Scientist: The target is an RNA polymerase alpha subunit C-terminal domain-containing protein from Methylobacteriaceae: MRTLQPTLFDEVSAHLPLFDGLSEEAAERLAAGGYGRGLLTASLRARLRKAGFADMAALALASPVELMAVRKIGPVRVSAIRAHLLRELARLVPGARAGHDSSATDRRRLERLRAMPGERFGWAGETCADLAVKRCADIRAELNIPAADLDRIAAALTRALLPERPRVPSVAAAPEGDAAPEITRARERAELLREQDRQWDAAAPEADIRPGRVVR

The starting nanobody, numbered sequentially along its chain, is: EVQLVESGGGLVQPGRSLTLSCAASGFRVSLFTMGWYRQAPGKQRELVAAIRLAGTYYADSVKGRFTISRDNAKNSIYLQMNSLRPEDTALYYCAKSEGLAADLTDTEGYKYWGQGTQVTVSS

Modelled complex:
């Protein structure tokens, strides 16, 4: 059996919310529903609640990496959470489900990356989407870069895919935080947790584990 | 309408603790990125701590001493400040992001601000 290696798109997507572009109305309706009915086991729900994910809206706005920081939450359970949220969204906000299924989400993200030239990353004549669909190992070899440089590319694409907010005149002349260390630290934690989850999956019954769960 | 009301500031001796509170109305704190900023006299406002869903951020100068937290039932956020130093003296502001669960460190995305609460650390 072939083991699939992650693409750059897989790594970027792991840091993005389960639901892109969730409206404030939909978020309010999901939040009002608590966890809904049938989300995971009671002990796993208690872990999510203790970790600060108060309701379905918090889960929908969370990234896979954020959810997998919770003990016993791996890729299988993130997929189960996502499926549950889609069912609840379809019930609570008629017509909203189609915009948030996995394929629609992937298409929107890839389309946004297609609008971004790859030249900044040494990928002349290509788009960031062309780069993102390649496996991370292949990109490192083709660009002759260390893993840390690919991590910086992944962080930059993640930032570019997060929803842009309108600029508002304010009293804040706040210093810009250096987002790269925070994203790098979060990515390092996520990599550690993914390795632990892979080790856990290798020890578990075969039916519980499938490689590449967050990828298409 | 969005309102943010800070409280809990005061004059304290170095090494002591304070807890700041920010009561929010007009939105759910759990759905947005919330931050604590501070501004010392003659300095620019700086992000001290932020909370988004389950994640937190701390400026290097306060890591290990300050803790941000959220109480969704009271629709409030808090800043627990331990081991206070004279350089922590500042006007502390509570802030709310414009969008749902915005990036912890996107300082240009904070739209709503409180009036601030003064913290003075002095012998």
């Amino acid at each position: 059996m072939r083991t699939l290696q992650p693409t750059l798109f897989d790594e970027v997507s792991a840091h993005l919310p389960l639901f892109d572009g969730l409206s404030e109305e939909a978020a309010e309706r999901l939040a009002a529903g608590g966890y809904g009915r049938g989300l995971l086991t009671a002990s796993l729900r208690a872990r999510l609640r203790k970790a600060g994910f108060a309701d379905m809206a918090a889960l929908a706005l969370a990234s896979p990496v954020e959810l997998m920081a919770v003990r016993k939450i791996g890729p299988v359970r993130v997929s189960a959470i996502r499926a549950h949220l889609l069912r609840e969204l379809a019930r609570l906000v008629p017509g909203a489900r189609a915009g948030h299924d996995s394929s629609a989400t992937d298409r929107r993200r890839l389309e946004r990356l297609r609008a971004m030239p790859g030249e900044r990353f040494g990928w002349a004549g290509e788009t960031c989407a062309d780069l993102a669909v390649k496996r991370c190992a292949d990109i490192r070899a083709e660009l002759n870069i260390p893993a840390a440089d690919l991590d910086r590319i992944a962080a930059a694409l993640t930032r570019a895919l997060l929803p842009e907010r309108p600029r508002v005149p304010s009293v804040a002349a706040a210093p810009e935080g250096d987002a790269a260390p925070e994203i790098t630290r979060a990515r390092e934690r996520a990599e550690l947790l993914r390795e632990q989850d892979r080790q856990w999956d290798a020890a578990a019954p075969e039916a519980d584990i499938r490689p590449g769960r967050v990828v298409r | 309408e969005v309102q943010l009301v800070e409280s809990g500031g005061g004059l304290v001796q170095p090494g002591r603790s304070l807890t700041l509170s920010c009561a929010a109305s007009g939105f759910r704190v759990s759905l947005f990125t919330m931050g604590w900023y501070r501004q010392a006299p003659g300095k620019q406002r700086e992000l001290v701590a932020a909370i988004r869903l389950a994640g937190t951020y701390y400026a290097d100068s306060v890591k290990g001493r300050f803790t941000i937290s959220r109480d969704n039932a009271k629709n409030s956020i808090y800043l627990q400040m331990n081991s206070l130093r004279p350089e922590d003296t500042a006007l502390y502001y509570c802030a709310k992001s414009e969008g749902l669960a915005a990036d912890l460190t996107d300082t240009e995305g904070y739209k709503y601000w409180g009036q601030g609460t003064q913290v003075t650390v002095s012998s």

Colleague: Every structure and outcome here is computed, and none is measured.

Scientist: What does F32Y do? The binder's Phe32, in CDR1, rests against target Glu24.

Colleague: It is predicted to improve binding and joins the parent sequence. The pose shifts and Tyr32 hydrogen-bonds to Glu24, so the added hydroxyl probably suits this acidic neighbor.

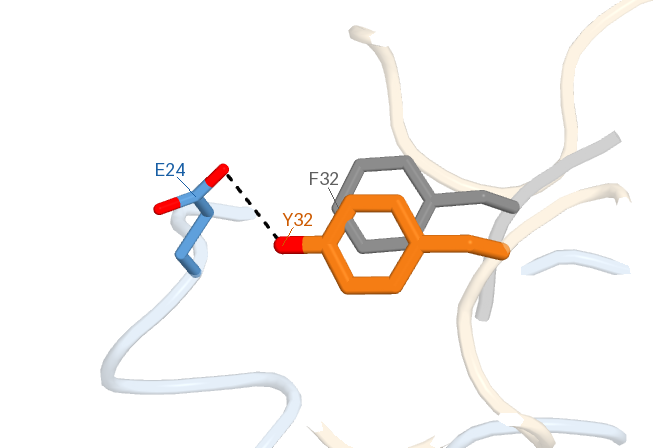
F32Y beside target Glu24, with the old side chain gray, the new one orange and the target blue. Each close-up shows one of several predicted models, with close polar atoms joined by dashes; the text goes by what most predictions agree on, which may be fewer bonds.

Scientist: What about R28Y, A102Q, D106Y and T107E? Binder Arg28 touches target Ala31 and forms a salt bridge with Glu28, while binder Asp106 pairs with target Arg165. The other two lack steady contacts.

Colleague: This variant is predicted to bind far worse, and no reliable pose emerges. Losing the salt bridges may contribute.

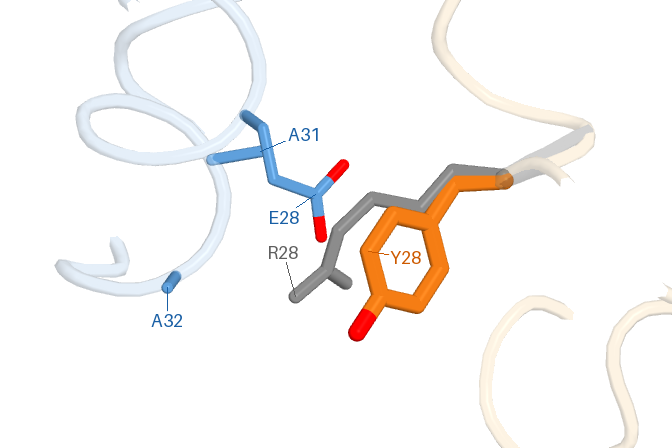
R28Y overlaid on the parent's pose, near target Glu28, Ala31 and Ala32.

Scientist: And R28H alone, replacing that partner of target Glu28?

Colleague: It is predicted to impair binding greatly, leaving the pose uncertain. Histidine is shorter and mostly neutral, so it probably gives up the salt bridge with nothing to compensate.

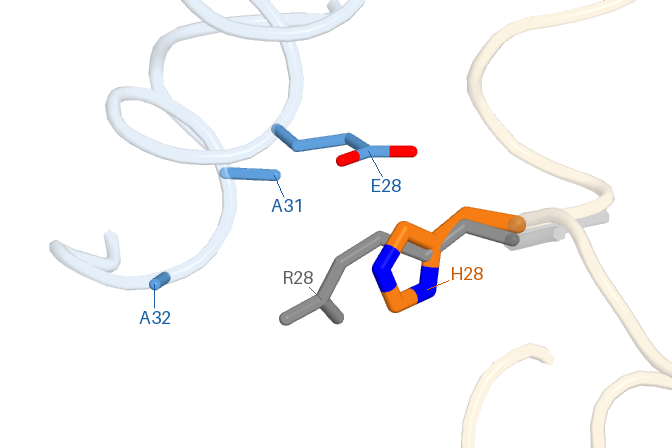
R28H near target Glu28, Ala31 and Ala32.

Scientist: Suppose R28N comes with E98V, L100W and G109L? In CDR3, Leu100 lies against target Glu24, Ala27 and Leu61, Glu98 grazes target Glu24 and Pro166, and Gly109 brushes target Arg165.

Colleague: The combination is predicted to bind far worse and cannot be placed reliably. Arg28's charge is gone and tryptophan may crowd the leucine's site, but these effects cannot be separated.

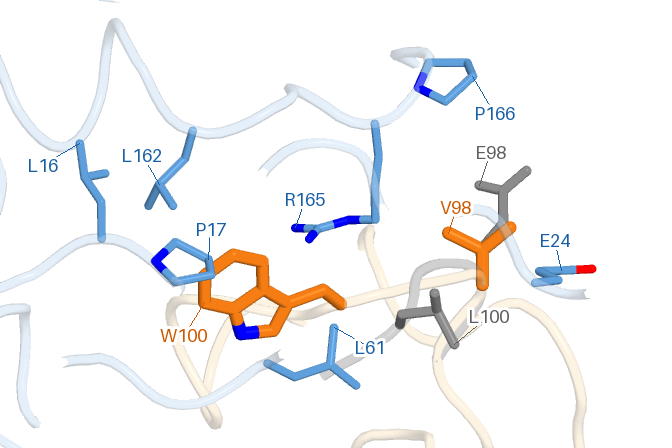
L100W and E98V overlaid on the parent's pose, near target Glu24, Leu61, Arg165 and Pro166.

Scientist: How does L31I fare? Binder Leu31 sits against target Ala27, Glu28 and Ala31.

Colleague: It is predicted to bind worse. The pose moves, and Ile31 meets target Leu61 instead. Branching nearer the backbone may fit the original helical patch less well in this parent sequence.

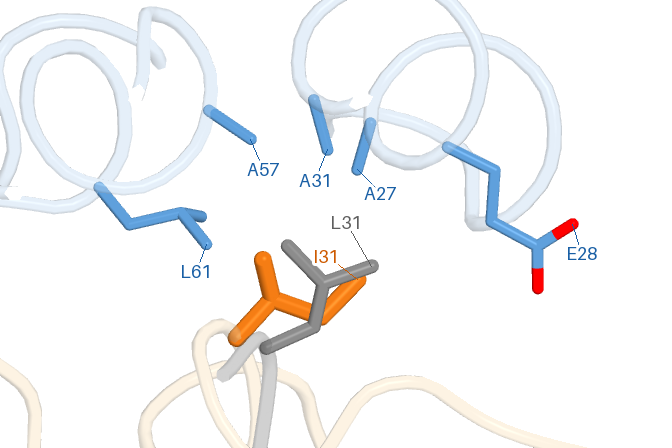
L31I among target Ala27, Glu28, Ala31, Ala57 and Leu61.

Scientist: What of A54I, L100I, D103Y and G109Y? Binder Ala54 touches target Phe53, binder Leu100 and Gly109 sit as before, and binder Asp103 has no steady partner.

Colleague: Together they are predicted to impair binding severely. Without a dependable pose, the contacts cannot explain why.

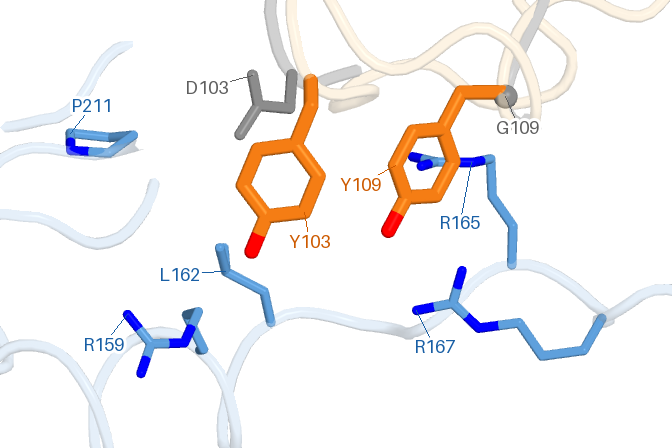
D103Y and G109Y overlaid on the parent's pose, near target Arg159, Leu162, Arg165 and Arg167.

Scientist: And R28T with A101Y? Binder Arg28 still pairs with target Glu28, and binder Ala101 touches target Leu61.

Colleague: This variant is predicted to bind better and becomes the parent sequence. Thr28 hydrogen-bonds to target Glu28. Tyr101 nestles among target Pro17, Phe19, Asp20, Leu61 and Pro163, hydrogen-bonding to the backbone of Phe19, Gly21 and Leu22.

As the pose adjusts, binder Tyr32 settles against target Glu24 and binder Leu100 reaches target Leu22, while binder Arg52 loses its salt bridge to target Glu66. The ring and hydroxyl of Tyr101 plausibly anchor a loop that alanine cannot reach, though neither change is tested alone.

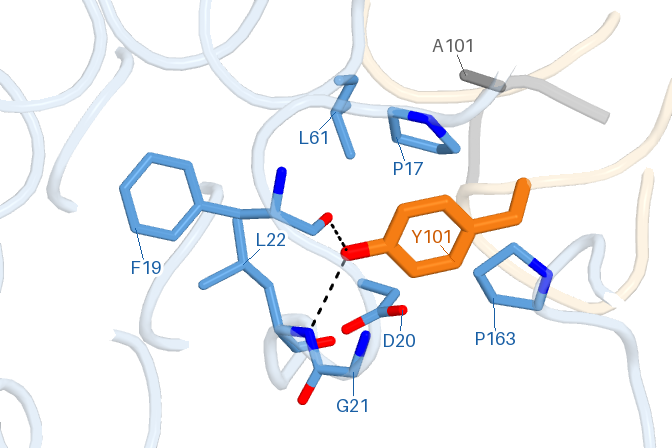
A101Y among target Pro17, Phe19, Asp20, Gly21, Leu22, Leu61 and Pro163.

Scientist: What does L31I do now that binder Leu31 touches just target Ala27 and Glu28?

Colleague: It is predicted to bind about equally well, so leucine stays. Ile31 keeps those contacts despite a shifted pose, suggesting that this change's effect depends on its surroundings.

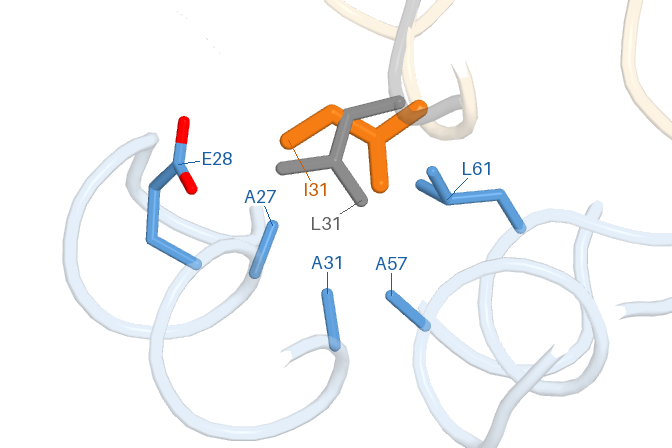
L31I near target Ala27 and Glu28, with the parent overlaid on the variant's pose.

Scientist: And L104I, at a CDR3 position without steady target contact?

Colleague: Predicted binding is essentially unchanged, and the change is not kept. The pose shifts and binder Leu100 gains a backbone hydrogen bond to target Glu164, but Ile104 also lacks a partner, which may be why it matters little.

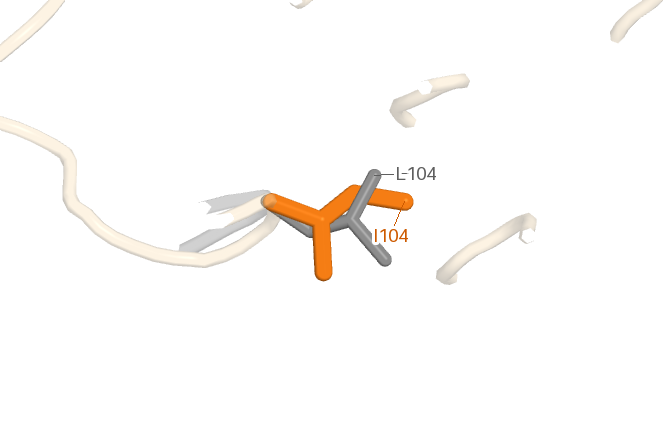
L104I, with the parent overlaid on the variant's pose and no target residue close enough to draw.

Scientist: What about I51D, L100V, D106W and G109Y? Binder Ile51 has no steady contact, and Leu100 touches target Leu22, Glu24, Ala27 and Leu61. Binder Asp106 forms salt bridges with target Arg165 and Arg167, while binder Gly109 skims Arg165.

Colleague: The variant is predicted to bind much worse, with no trustworthy pose. Shortening the leucine, removing the salt bridges or putting a charge into the nanobody's fold could each contribute.

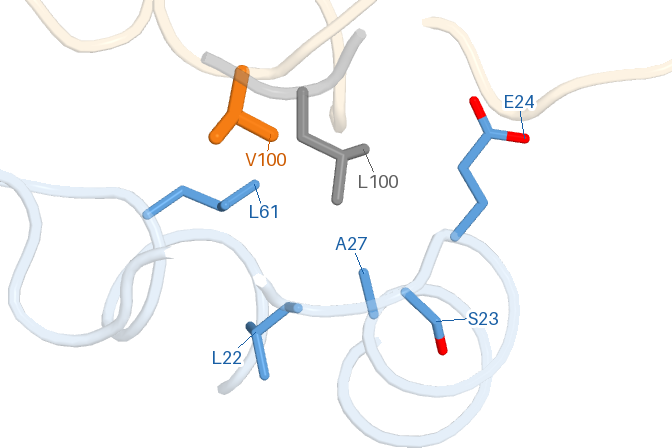
L100V overlaid on the parent's pose, near target Leu22, Glu24, Ala27 and Leu61.

Scientist: Consider L31I, G55S, S97A and T107R. Of these binder positions, only Leu31 has steady contacts, with target Ala27 and Glu28.

Colleague: The set is predicted to improve binding, and all four enter the parent sequence. Ile31 adds target Ala57 to its contacts, and Ser55 grazes target Glu66. In the shifted pose, binder Thr28 gains a backbone hydrogen bond to target Glu28, binder Ser30 hydrogen-bonds to target Asp55, and binder Leu53 meets target Phe53. CDR1 and CDR2 may sit more snugly, but no single change can take the credit.

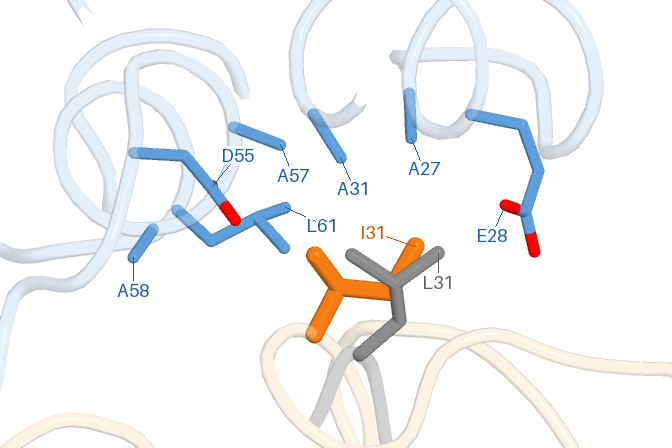
L31I near target Ala27, Glu28, Asp55 and Ala57.

Scientist: How about Y32L and Y101D? Binder Tyr32 leans on target Glu24, and binder Tyr101 holds the loop around target Phe19.

Colleague: They are predicted to impair binding sharply, and the pose is unresolved. Both rings disappear, and Asp101 may be repelled by target Asp20.

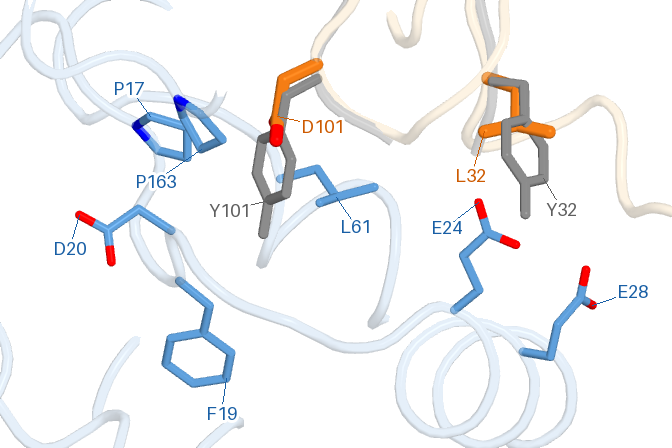
Y101D and Y32L overlaid on the parent's pose, near target Phe19, Asp20, Glu24 and Leu61.

Scientist: And Y32P, S55R, Y101L and G109Y? These replace the same tyrosines and the residues brushing target Glu66 and Arg165.

Colleague: This variant is predicted to bind far worse, again without a reliable placement. Leucine cannot supply tyrosine's side-chain hydrogen bonds, and proline may distort CDR1.

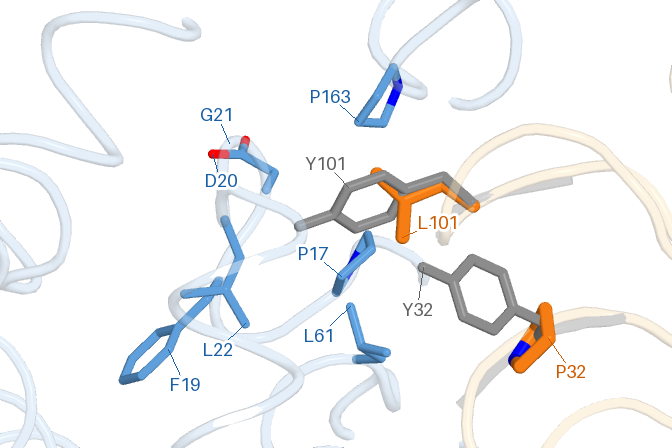
Y101L and Y32P overlaid on the parent's pose, with target Pro17, Phe19, Gly21 and Leu22.

Scientist: What happens with T28I, A97S, D103G and G109A? Binder Thr28 hydrogen-bonds to target Glu28, Gly109 skims target Arg165, and the others lack steady partners.

Colleague: Predicted binding stays about level, so the parent sequence stands. The pose moves, Ile28 rests against target Glu28, and the other new residues make no steady contact. Thr28's hydrogen bonds therefore seem dispensable here.

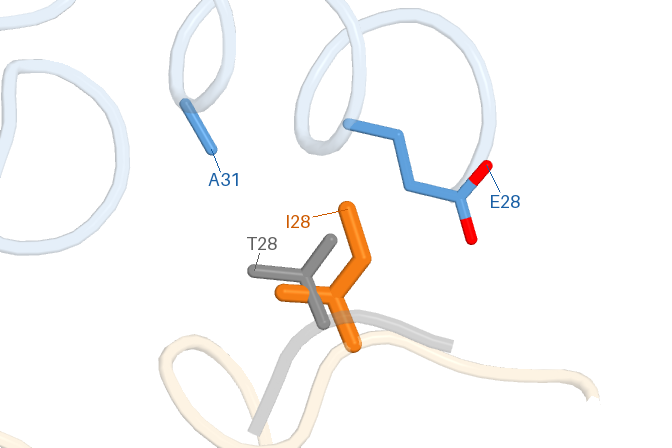
T28I beside target Glu28 and Ala31.

Scientist: And S30Y with Y101N? Binder Ser30 hydrogen-bonds to target Asp55, and Tyr101 to the target loop's backbone.

Colleague: The pair is predicted to bind much worse. Tyr30 keeps the bond and lies against target Asp55 and Ala58, but Asn101 retains only target Pro17 and Pro163. In the altered pose, binder Asp103 pairs with target Arg159, while binder Ile31, Leu53 and Arg70 lose target Ala57, Phe53 and Gly52, respectively. The lost grip on the loop is a likely cause.

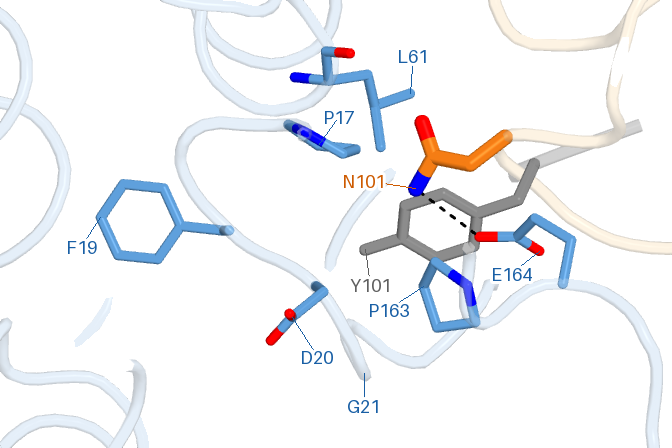
Y101N near target Pro17, Phe19, Gly21 and Pro163.

Scientist: What about L53M, A54I, Y101W and D103Y? Binder Leu53 contacts target Phe53, Ala58, Leu61 and Ala62. Binder Ala54 also touches that phenylalanine, Tyr101 holds the loop, and Asp103 has no steady partner.

Colleague: They are predicted to impair binding greatly. The pose shifts, Met53 keeps only target Leu61, and Trp101 lies against the loop without hydrogen-bonding to it. Binder Ile31 also loses target Glu28. New contacts, including Ile54 with target Glu66 and Tyr103 with target Arg159 and Leu162, apparently cannot compensate.

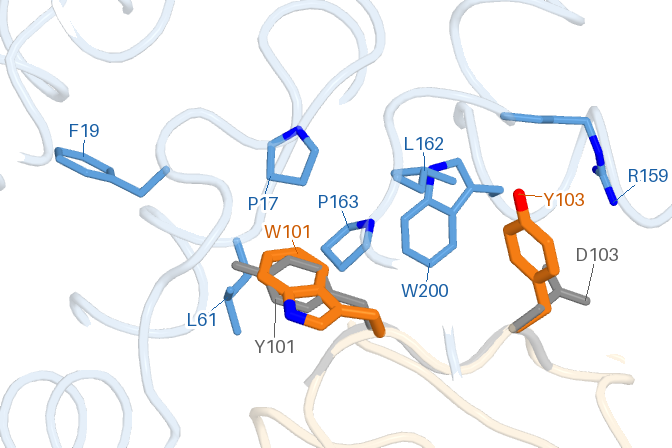
Y101W and D103Y near target Pro17, Leu61, Arg159 and Leu162, with the parent overlaid on the variant's pose.

Scientist: And L53F alone, where the leucine meets that same nonpolar patch?

Colleague: It is predicted to bind worse. The new ring keeps target Phe53, Ala58 and Leu61 but loses Ala62. As the pose moves, the binder's framework Arg70 loses its hydrogen bond to the backbone of target Gly52. Phenylalanine is probably too bulky here.

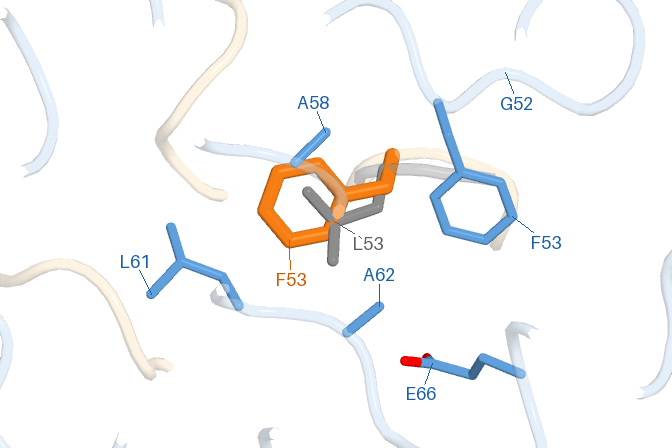
Binder L53F among target Gly52, Phe53, Ala58, Leu61 and Ala62.

Scientist: Which design comes out best overall?

Colleague: It carries R28T, L31I, F32Y, G55S, S97A, A101Y and T107R, and is predicted to bind far better than the start, with a confidently modelled interface: EVQLVESGGGLVQPGRSLTLSCAASGFTVSIYTMGWYRQAPGKQRELVAAIRLASTYYADSVKGRFTISRDNAKNSIYLQMNSLRPEDTALYYCAKAEGLYADLTDREGYKYWGQGTQVTVSS

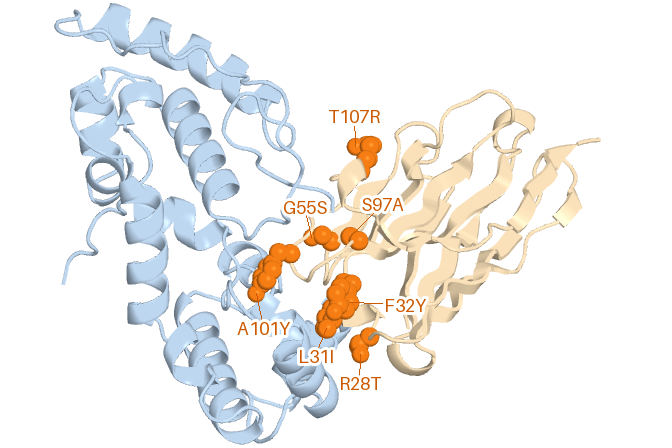
The final complex, with the target pale blue, the binder pale orange and side chains that differ from the start as orange spheres.

Scientist: So what does this target want from a binder?

Colleague: The predictions favor tyrosine at binder position 101, combining ring packing with hydrogen bonds to the target backbone around Phe19 to Leu22. They favor leucines at binder positions 53 and 100, both against target Leu61. In CDR1, Tyr32 suits target Glu24, supported by small, polar Ser30 at target Asp55 and aliphatic Ile31 at target Ala27 and Ala57. With Tyr101 present, binder position 28 appears to accept threonine or isoleucine.

They argue against phenylalanine at binder position 53 and against removing Arg28 without a gain elsewhere. Every variant replacing Tyr101, Leu100 or the acidic Asp106 is also predicted to bind far worse, although each carries other changes too.